Fitting a nanobody to an acyl carrier protein

How do you grip a surface that is both oily and acidic? Nonpolar side chains gain by being covered, but carboxylates resist leaving water unless they receive a hydrogen bond or a positive charge in return. That is the problem posed by this largely helical site on the acyl carrier protein of Malacoplasma iowae. All structures and binding effects here are computed; none is measured.

The target sequence: MNIKNDVIKIIKNELNIDLNEKKMGINFKEFGVDSLEIMELIIKIESEFDLSFPDDELLKLKTVNDLIGLIEQIKK

The starting nanobody: QVQLVESGGGLVQAGGSLRLSCAASGSIASRNYSGWYRQAPGKQRELVATITSGGLAVYADSVKGRFTISRDNAKNTVYLQMNSLKPEDTAVYYCRHIDIPRGSSYEYWGQGTQVTVSS

Here is the predicted structure of the unmutated complex.
């Protein structure tokens, strides 16, 4: 299982965005993803990875790297 | 087996208010998301607002400060309070509910309720 690659694939499928290393670390809205699109992405992630993000962690998510890190933390 | 029943739509003057309700019946997973979409004639359906089971709400930029999504978990009902309505808010509004019980998601939609805002 490669969490990073799976997340990149989900983002391509859901948002039609091709990620590169630069985009992984910048705020979602810097490359055109608004708060509603982030929530739709979160729903898909929770389903695909069979996990639950607490609301307070959702409020902190700014970047794709944040999302990957949170997934890794919950799965640990 | 979730059924969604929407209500509260209608005709209203610009600047007016409406409150939409979406009552869910049947068994609802503790992990869920609810939201409102709208579809104007000739346009794609767009997400207006979403709310987590814990009450965290997120809005489209076009409705921020005017619309409020809320939920009453005891009644399994989600609300959309729409204030300062504009003609461009005219659309069919759909309630959507997503249950995420275990590595899966189940998506449910209401039949839609018409909101018409006249100038």
């Amino acid at each position: 299982m490669n969490i990073k690659n799976d997340v990149i694939k989900i983002i391509k499928n859901e948002l039609n965005i091709d990620l590169n290393e630069k985009k992984m670390g910048i705020n979602f809205k810097e490359f055109g993803v608004d708060s509603l699109e982030i929530m739709e992405l979160i729903i898909k992630i929770e389903s695909e990875f069979d996990l639950s993000f607490p609301d307070d962690e959702l409020l902190k998510l700014k970047t794709v790297n944040d999302l990957i890190g949170l997934i890794e933390q919950i799965k640990k | 087996q979730v059924q969604l029943v929407e209500s509260g739509g209608g005709l209203v003057q610009a600047g007016g208010s409406l409150r939409l309700s979406c009552a869910a019946s049947g068994s609802i997973a503790s992990r869920n998301y609810s939201g409102w979409y709208r579809q104007a004639p000739g346009k794609q359906r767009e997400l207006v607002a979403t709310i987590t089971s814990g009450g965290l709400a997120v809005y489209a930029d076009s409705v921020k400060g005017r619309f409020t999504i809320s939920r009453d978990n005891a009644k399994n009902t989600v609300y959309l309070q729409m204030n300062s309505l504009k003609p461009e808010d005219t659309a069919v509004y759909y309630c959507r509910h997503i249950d995420i019980p275990r590595g899966s998601s189940y998506e449910y939609w209401g039949q839609g309720t018409q909101v018409t805002v006249s100038s």

Numbering runs sequentially along each chain, without an antibody scheme. At the start, the binder's Tyr33, Leu47, Leu56, Val58, Ile98 and Ile100 cover a nonpolar stretch made of target Leu36, Met39, Ile43, Leu58 and Leu59. Binder Arg31 and Arg96 pair with target Glu46 and Glu40, respectively. Each design is made from, and compared with, the best so far, which we call the baseline.

How does Y33S+I100V+G103V affect the thermodynamic favorability of binding? Prediction: it falls sharply. In the baseline, Tyr33 in CDR1 lies against target Met39, Ile43 and Glu46, while in CDR3 Ile100 helps cover Ile43 and the Gly103 backbone hydrogen-bonds to target Asp50. The variant has no reliable pose. Smaller side chains may leave the helix uncovered, but we cannot separate the mutations.

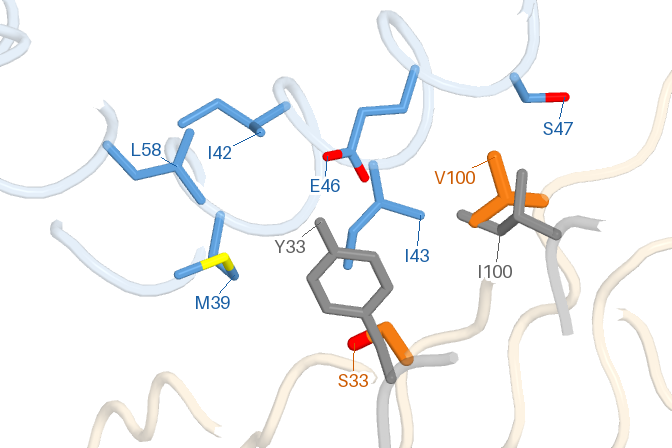
Y33S and I100V near target Met39, Ile43 and Glu46, with old side chains gray, new ones orange and target residues blue. Only one of the repeated predictions is pictured each time, with dashes for its possible hydrogen bonds; the description keeps to bonds found in a majority of the models.

Does T52I+G103K bind more strongly? Prediction: no, far more weakly. Thr52 in CDR2 hydrogen-bonds to target Asp55, which isoleucine's side chain cannot do, and lysine removes glycine's backbone freedom in CDR3. Either could matter, but no trustworthy complex emerges to tell us.

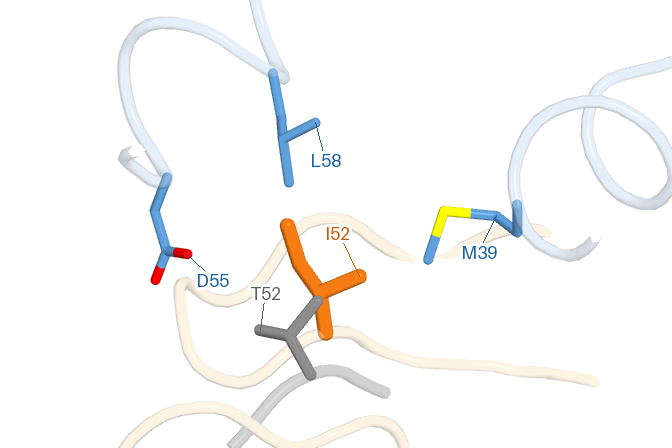
T52I near target Met39, Asp55 and Leu58.

Does Y33F make the binder less sticky? Prediction: no, it becomes stickier. The ring still rests on target Met39, Ile43 and Glu46, though without the hydroxyl's bond to Glu46. Binder Arg31 gives up a hydrogen bond to target Ser52 and gains a salt bridge with Asp55. Covering this patch apparently matters more than the hydroxyl does. Y33F enters the baseline.

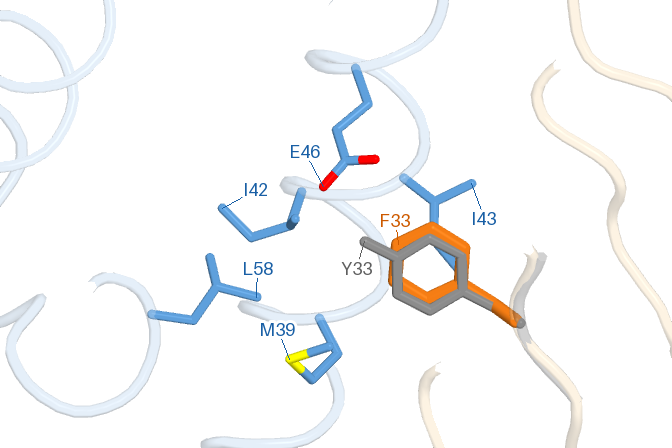
Y33F near target Met39, Ile43 and Glu46.

Is the effect of R31Y+S105T on affinity positive, negative or null? Prediction: strongly negative. Arg31 in CDR1 bridges target Glu46 and Asp55 and bonds to the Phe53 backbone, whereas tyrosine finds no lasting contact. Thr105 in CDR3 gains a hydrogen bond to target Ser47, but that probably cannot repay the loss of a cation between acids.

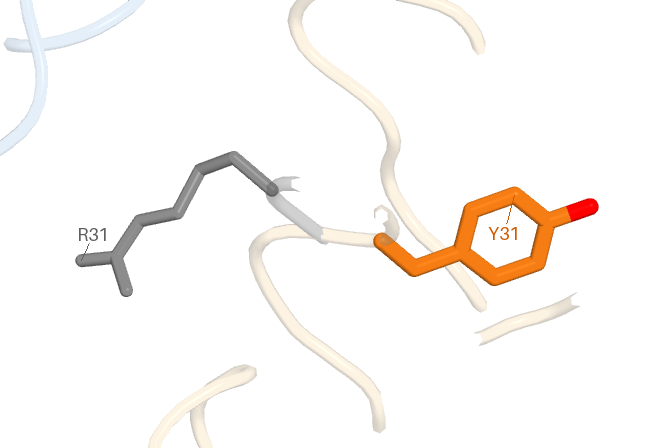
R31Y, with the old binder laid onto the new pose and no target residue near enough to draw.

Should we worry about T52S? Prediction: yes, binding gets much worse. Serine keeps the hydrogen bond to target Asp55 but loses threonine's packing against it. Binder Arg31, Phe33 and Leu47 also lose some packing, although Ile100 gains contact with target Ile43. In this setting, one methyl group seems to help seat the wider interface.

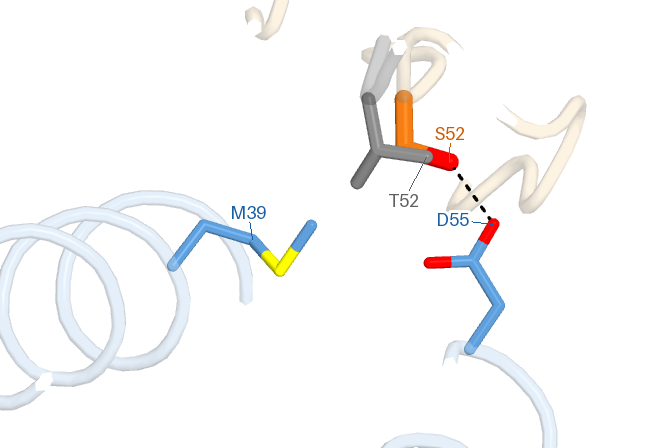
T52S near target Met39 and Asp55.

What is your call on T52Y+S105M: keep, cut or indifferent? Prediction: cut; binding worsens greatly. Tyrosine puts a large ring where threonine meets target Asp55, and methionine replaces a serine that only grazes target Ser47. Crowding in CDR2 is plausible, but without a dependable pose it remains a guess.

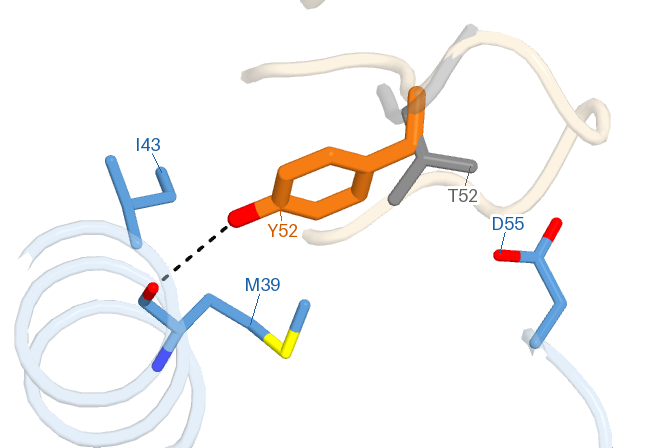
T52Y near target Met39, Ile43 and Asp55.

What does F33W+T52S+V58A do to the favorability of binding? Prediction: it goes up. Trp33 keeps phenylalanine's contacts, reaches target Ile42 and Leu58, and hydrogen-bonds to Glu46. An indole suits such a spot, offering a broad nonpolar face and an NH donor. In CDR2, Ser52 still bonds to target Asp55, and Ala58, like valine, touches Ser35, Leu36 and Met39. Binder Thr50 and Leu56 gain packing too.

Notice that T52S is unfavorable alone, yet belongs to a favorable combination. Perhaps smaller neighbors make room for tryptophan, though this design cannot apportion the credit. All three mutations join the baseline.

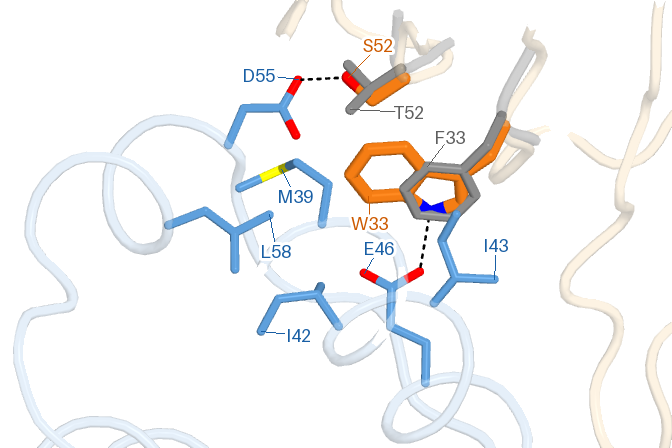
F33W and T52S near target Met39, Ile42, Glu46, Asp55 and Leu58.

Does R96K+P101V+G103R, all in CDR3, tighten binding? Prediction: no, it weakens it greatly. Lys96 fails to keep arginine's salt bridge with target Glu40, and Val101 loses proline's faint touch on Asp50. Arg103 bonds to the target's Glu48 backbone and leans on Asp50, but approaches the like-charged Lys75. Binder Arg31 also leaves Glu46 and Asp55 for Asp50. Placement of positive charge seems to count for more than its amount.

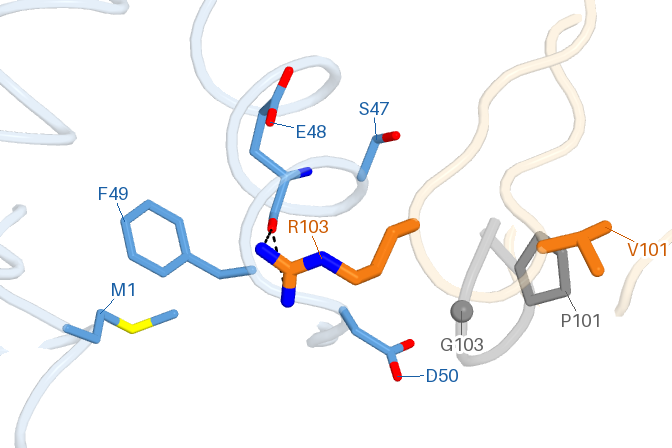
G103R and P101V near target Ser47, Glu48 and Asp50.

With L56A+R96Y+S105M, does the binder lose stickiness? Prediction: yes, it is less sticky. Leu56 in CDR2 spans target Met39, Asp55, Leu58 and Leu59; alanine reaches only Asp55. Tyr96 trades the Glu40 salt bridge for contact with target Leu36, and Met105 trades a hydrogen bond to Ser47 for packing on Met39 and Glu40. The binder sits differently, so these changes reflect a new pose as well as new side chains.

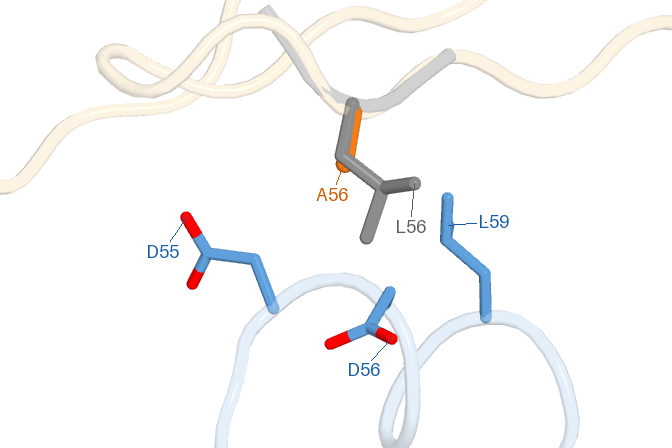
L56A near target Asp55, Asp56 and Leu59, with the old binder laid onto the new pose.

Is S52R positive, negative or neutral for affinity? Prediction: heavily negative. Where serine simply bonds to target Asp55, arginine forms salt bridges with Glu46 and Asp55, bonds to the Phe53 backbone and touches Met39 and Leu58. But those polar partners belong to binder Arg31 in the baseline, and it now loses them and turns to target Asp50. The new arginine appears to evict the old one.

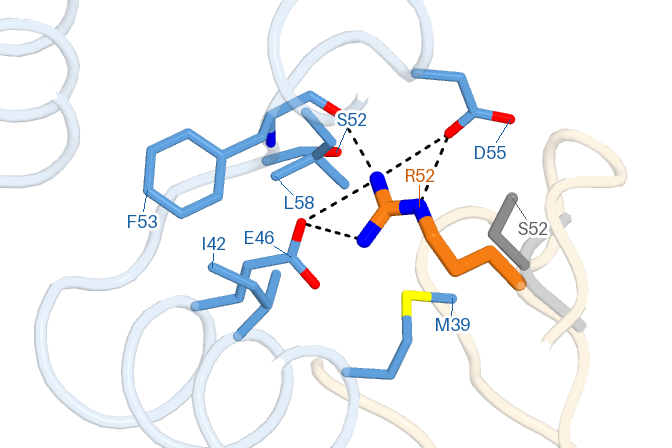
S52R near target Glu46, Phe53 and Asp55.

Is T50Y+Y59F, in CDR2, cause for concern? Prediction: yes, binding worsens. Thr50 sits against target Leu36 and Met39, whereas tyrosine meets Ile43 instead. Position 59 is marginal with either ring. Target Glu40 loses both its hydrogen bond from framework Tyr37 and its salt bridge with binder Arg96, possibly because the bulk at 50 disturbs them.

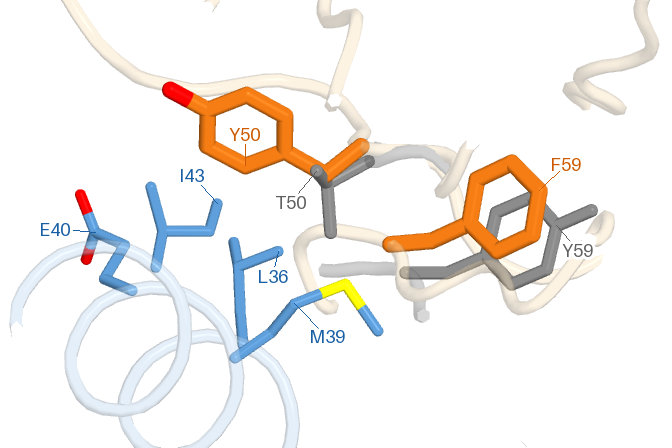
T50Y and Y59F near target Leu36, Met39, Glu40 and Ile43.

Do we keep S53D+I100L, cut it, or shrug? Prediction: keep; binding improves. In CDR3, Leu100 touches target Glu46 and Ser47, where isoleucine in this baseline touches only Glu46. Leucine branches farther from the backbone and may fit the helix better. Position 53 in CDR2 has no stable target contact before or after, so the contacts leave its role unexplained. Both mutations pass into the baseline.

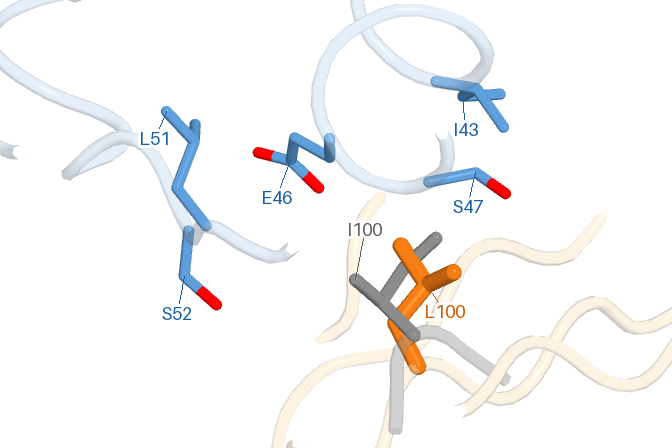
I100L near target Ile43, Glu46 and Ser47.

Which way does G54D+L56W+P101S move the favorability of binding? Prediction: steeply down. No credible pose is found. Aspartate replaces a CDR2 glycine that brushes target Asp55, inviting repulsion; tryptophan may overfill leucine's place by Met39, Leu58 and Leu59; and serine may loosen CDR3. Any of these could contribute.

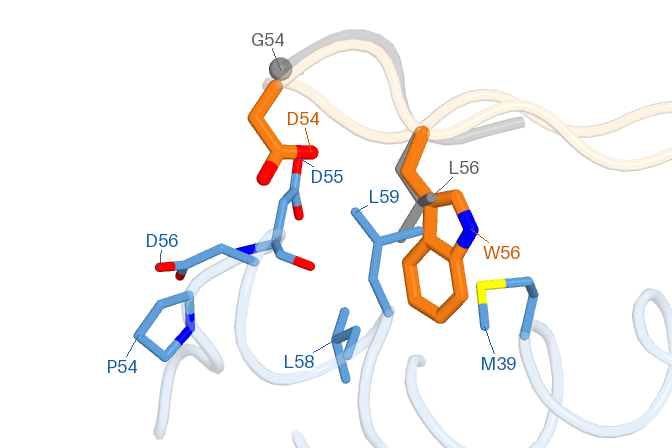
L56W and G54D near target Met39, Asp55, Leu58 and Leu59, with the variant laid onto the earlier design's pose.

Is G54N+L100W a stronger binder? Prediction: no, a much weaker one. Asn54 only skims target Asp55, as glycine does, and Trp100 has the same partners as leucine, Glu46 and Ser47. Elsewhere, binder Trp33, Thr50 and Ala58 lose contact with target Ile42, Leu36 and Ser35, respectively. Added bulk may be prying the surfaces apart.

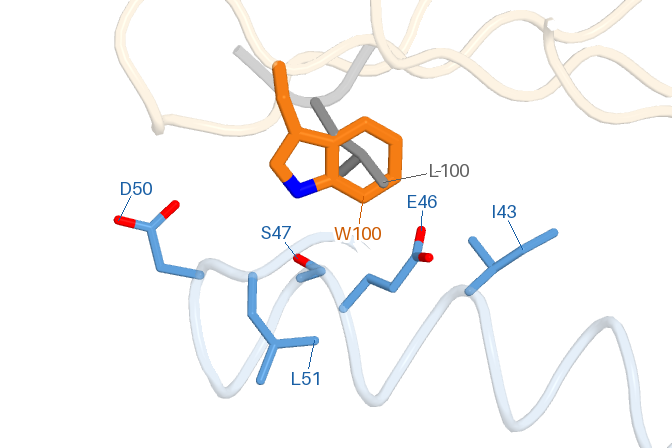
L100W near target Ile43, Glu46 and Ser47.

Does L56F reduce stickiness? Prediction: yes, by a lot. Yet phenylalanine touches the same target residues as leucine: Met39, Asp55, Leu58 and Leu59. The contacts do not explain the drop. Since this mutation stands alone, we can infer that being nonpolar is not enough here, and that a flat ring may fit worse than a branched chain.

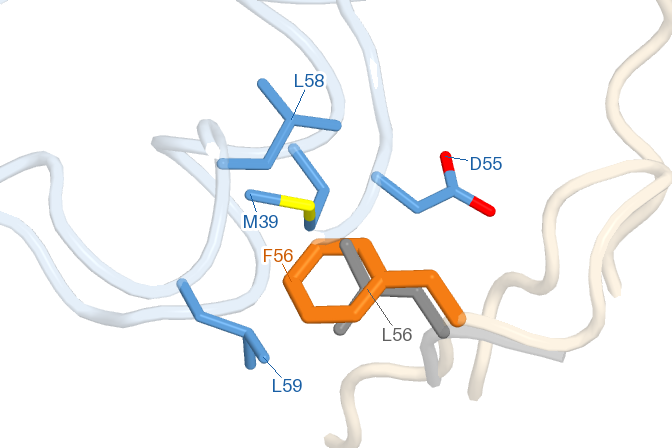
L56F near target Met39, Asp55, Leu58 and Leu59.

What sign would you give the effect of S52H+G55H+Y59H on affinity? Prediction: negative, and large. Among these CDR2 histidines, His55 and His59 stay peripheral. His52 keeps the bond to target Asp55 and adds Glu46, Met39 and Leu58. However, binder Arg31 and Leu56 lose their hold on Asp55, Trp33 loses target Leu58, and binder Asp53 comes near the like-charged Asp55. Again, a larger residue at 52 seems to gain contacts at its neighbors' expense.

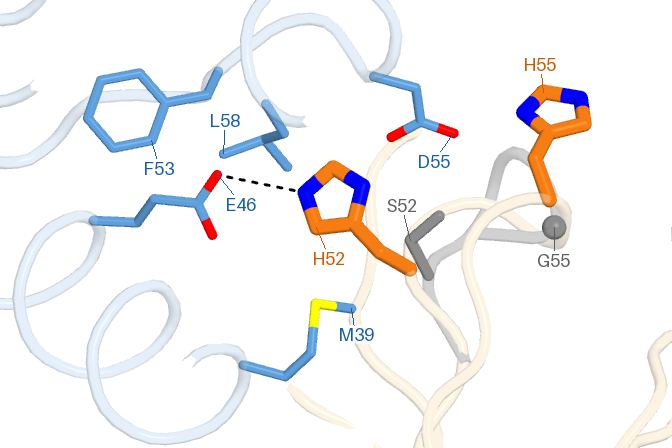
S52H and G55H near target Met39, Glu46, Asp55 and Leu58.

Need we be uneasy about W33Y+L100I+S105L? Prediction: yes, binding suffers badly. Tyr33 keeps the bond to target Glu46 but lacks tryptophan's reach to Ile42 and Leu58. Leu105 touches target Ser47 without serine's hydrogen bond, and binder Tyr37 releases Glu40. Ile100 adds contact with Ile43, and the Gly103 backbone bonds to Ser47, but these gains apparently fall short.

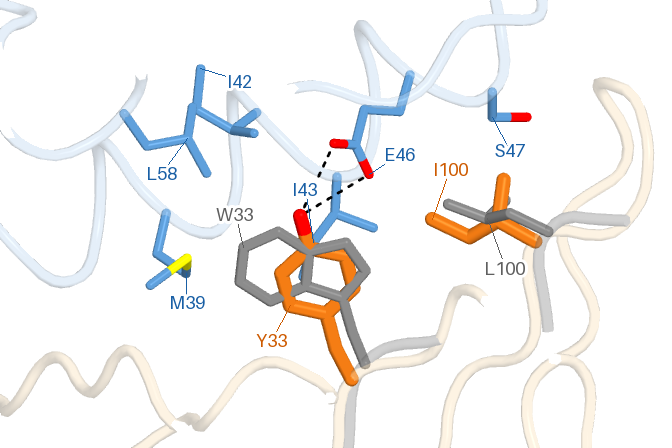
W33Y and L100I near target Ile42, Ile43, Glu46 and Leu58.

And your verdict on W33Y+S105L: keep, cut or indifferent? Prediction: cut; binding worsens. The ring at 33 again loses target Ile42 and Leu58, and the hydrogen bonds from binder positions 105 and 37 vanish. Thr50 and Leu100 also shed some packing. The decline is milder than in the previous design, which differs only at 100, suggesting that leucine suits that position better than isoleucine in this setting.

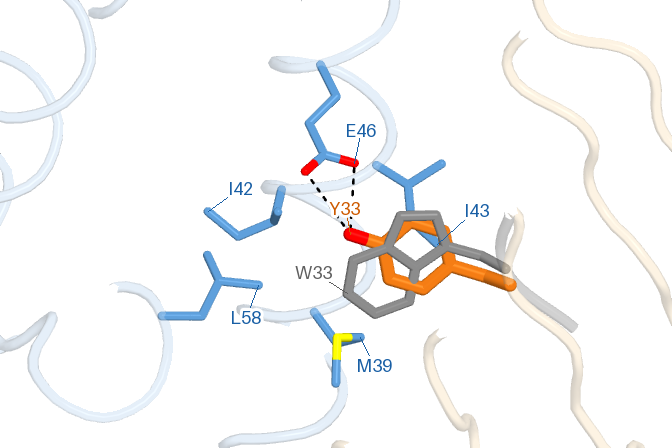
W33Y near target Met39, Ile42, Glu46 and Leu58.

The best design overall therefore carries Y33W+T52S+S53D+V58A+I100L. It is predicted to bind far better than the starting nanobody, with a confidently modelled interface.

Its sequence: QVQLVESGGGLVQAGGSLRLSCAASGSIASRNWSGWYRQAPGKQRELVATISDGGLAAYADSVKGRFTISRDNAKNTVYLQMNSLKPEDTAVYYCRHIDLPRGSSYEYWGQGTQVTVSS

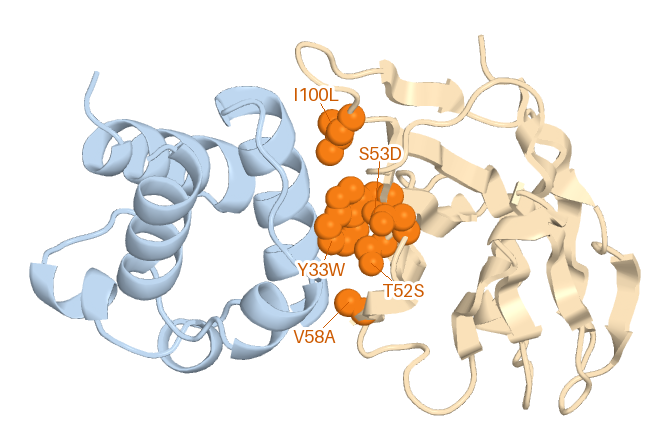
The final complex, with the target pale blue, the binder pale orange and side chains that differ from the start as orange spheres.

So what does this target want? The predictions favor a broad aromatic at binder position 33, best seen with tryptophan, covering target Met39, Ile42, Ile43 and Leu58 while bonding to Glu46. Around it they favor leucine at 56 and 100 and compact residues at 50 and 58. Position 52 suits a small hydroxyl directed at target Asp55: threonine beside Phe33, or serine in company with Trp33 and Ala58.

For the target's acids, the predictions favor binder Arg31 between Glu46 and Asp55, Arg96 and Tyr37 on Glu40, and the Gly103 backbone on Asp50, with Ser105 bonding to target Ser47 nearby. Most of that evidence comes from combined mutations, so it is less certain. The predictions argue against bulk at 52, a ring at 56, and added positive charges that displace an existing salt bridge. Above all, they favor side chains that add contact while leaving their neighbors in place.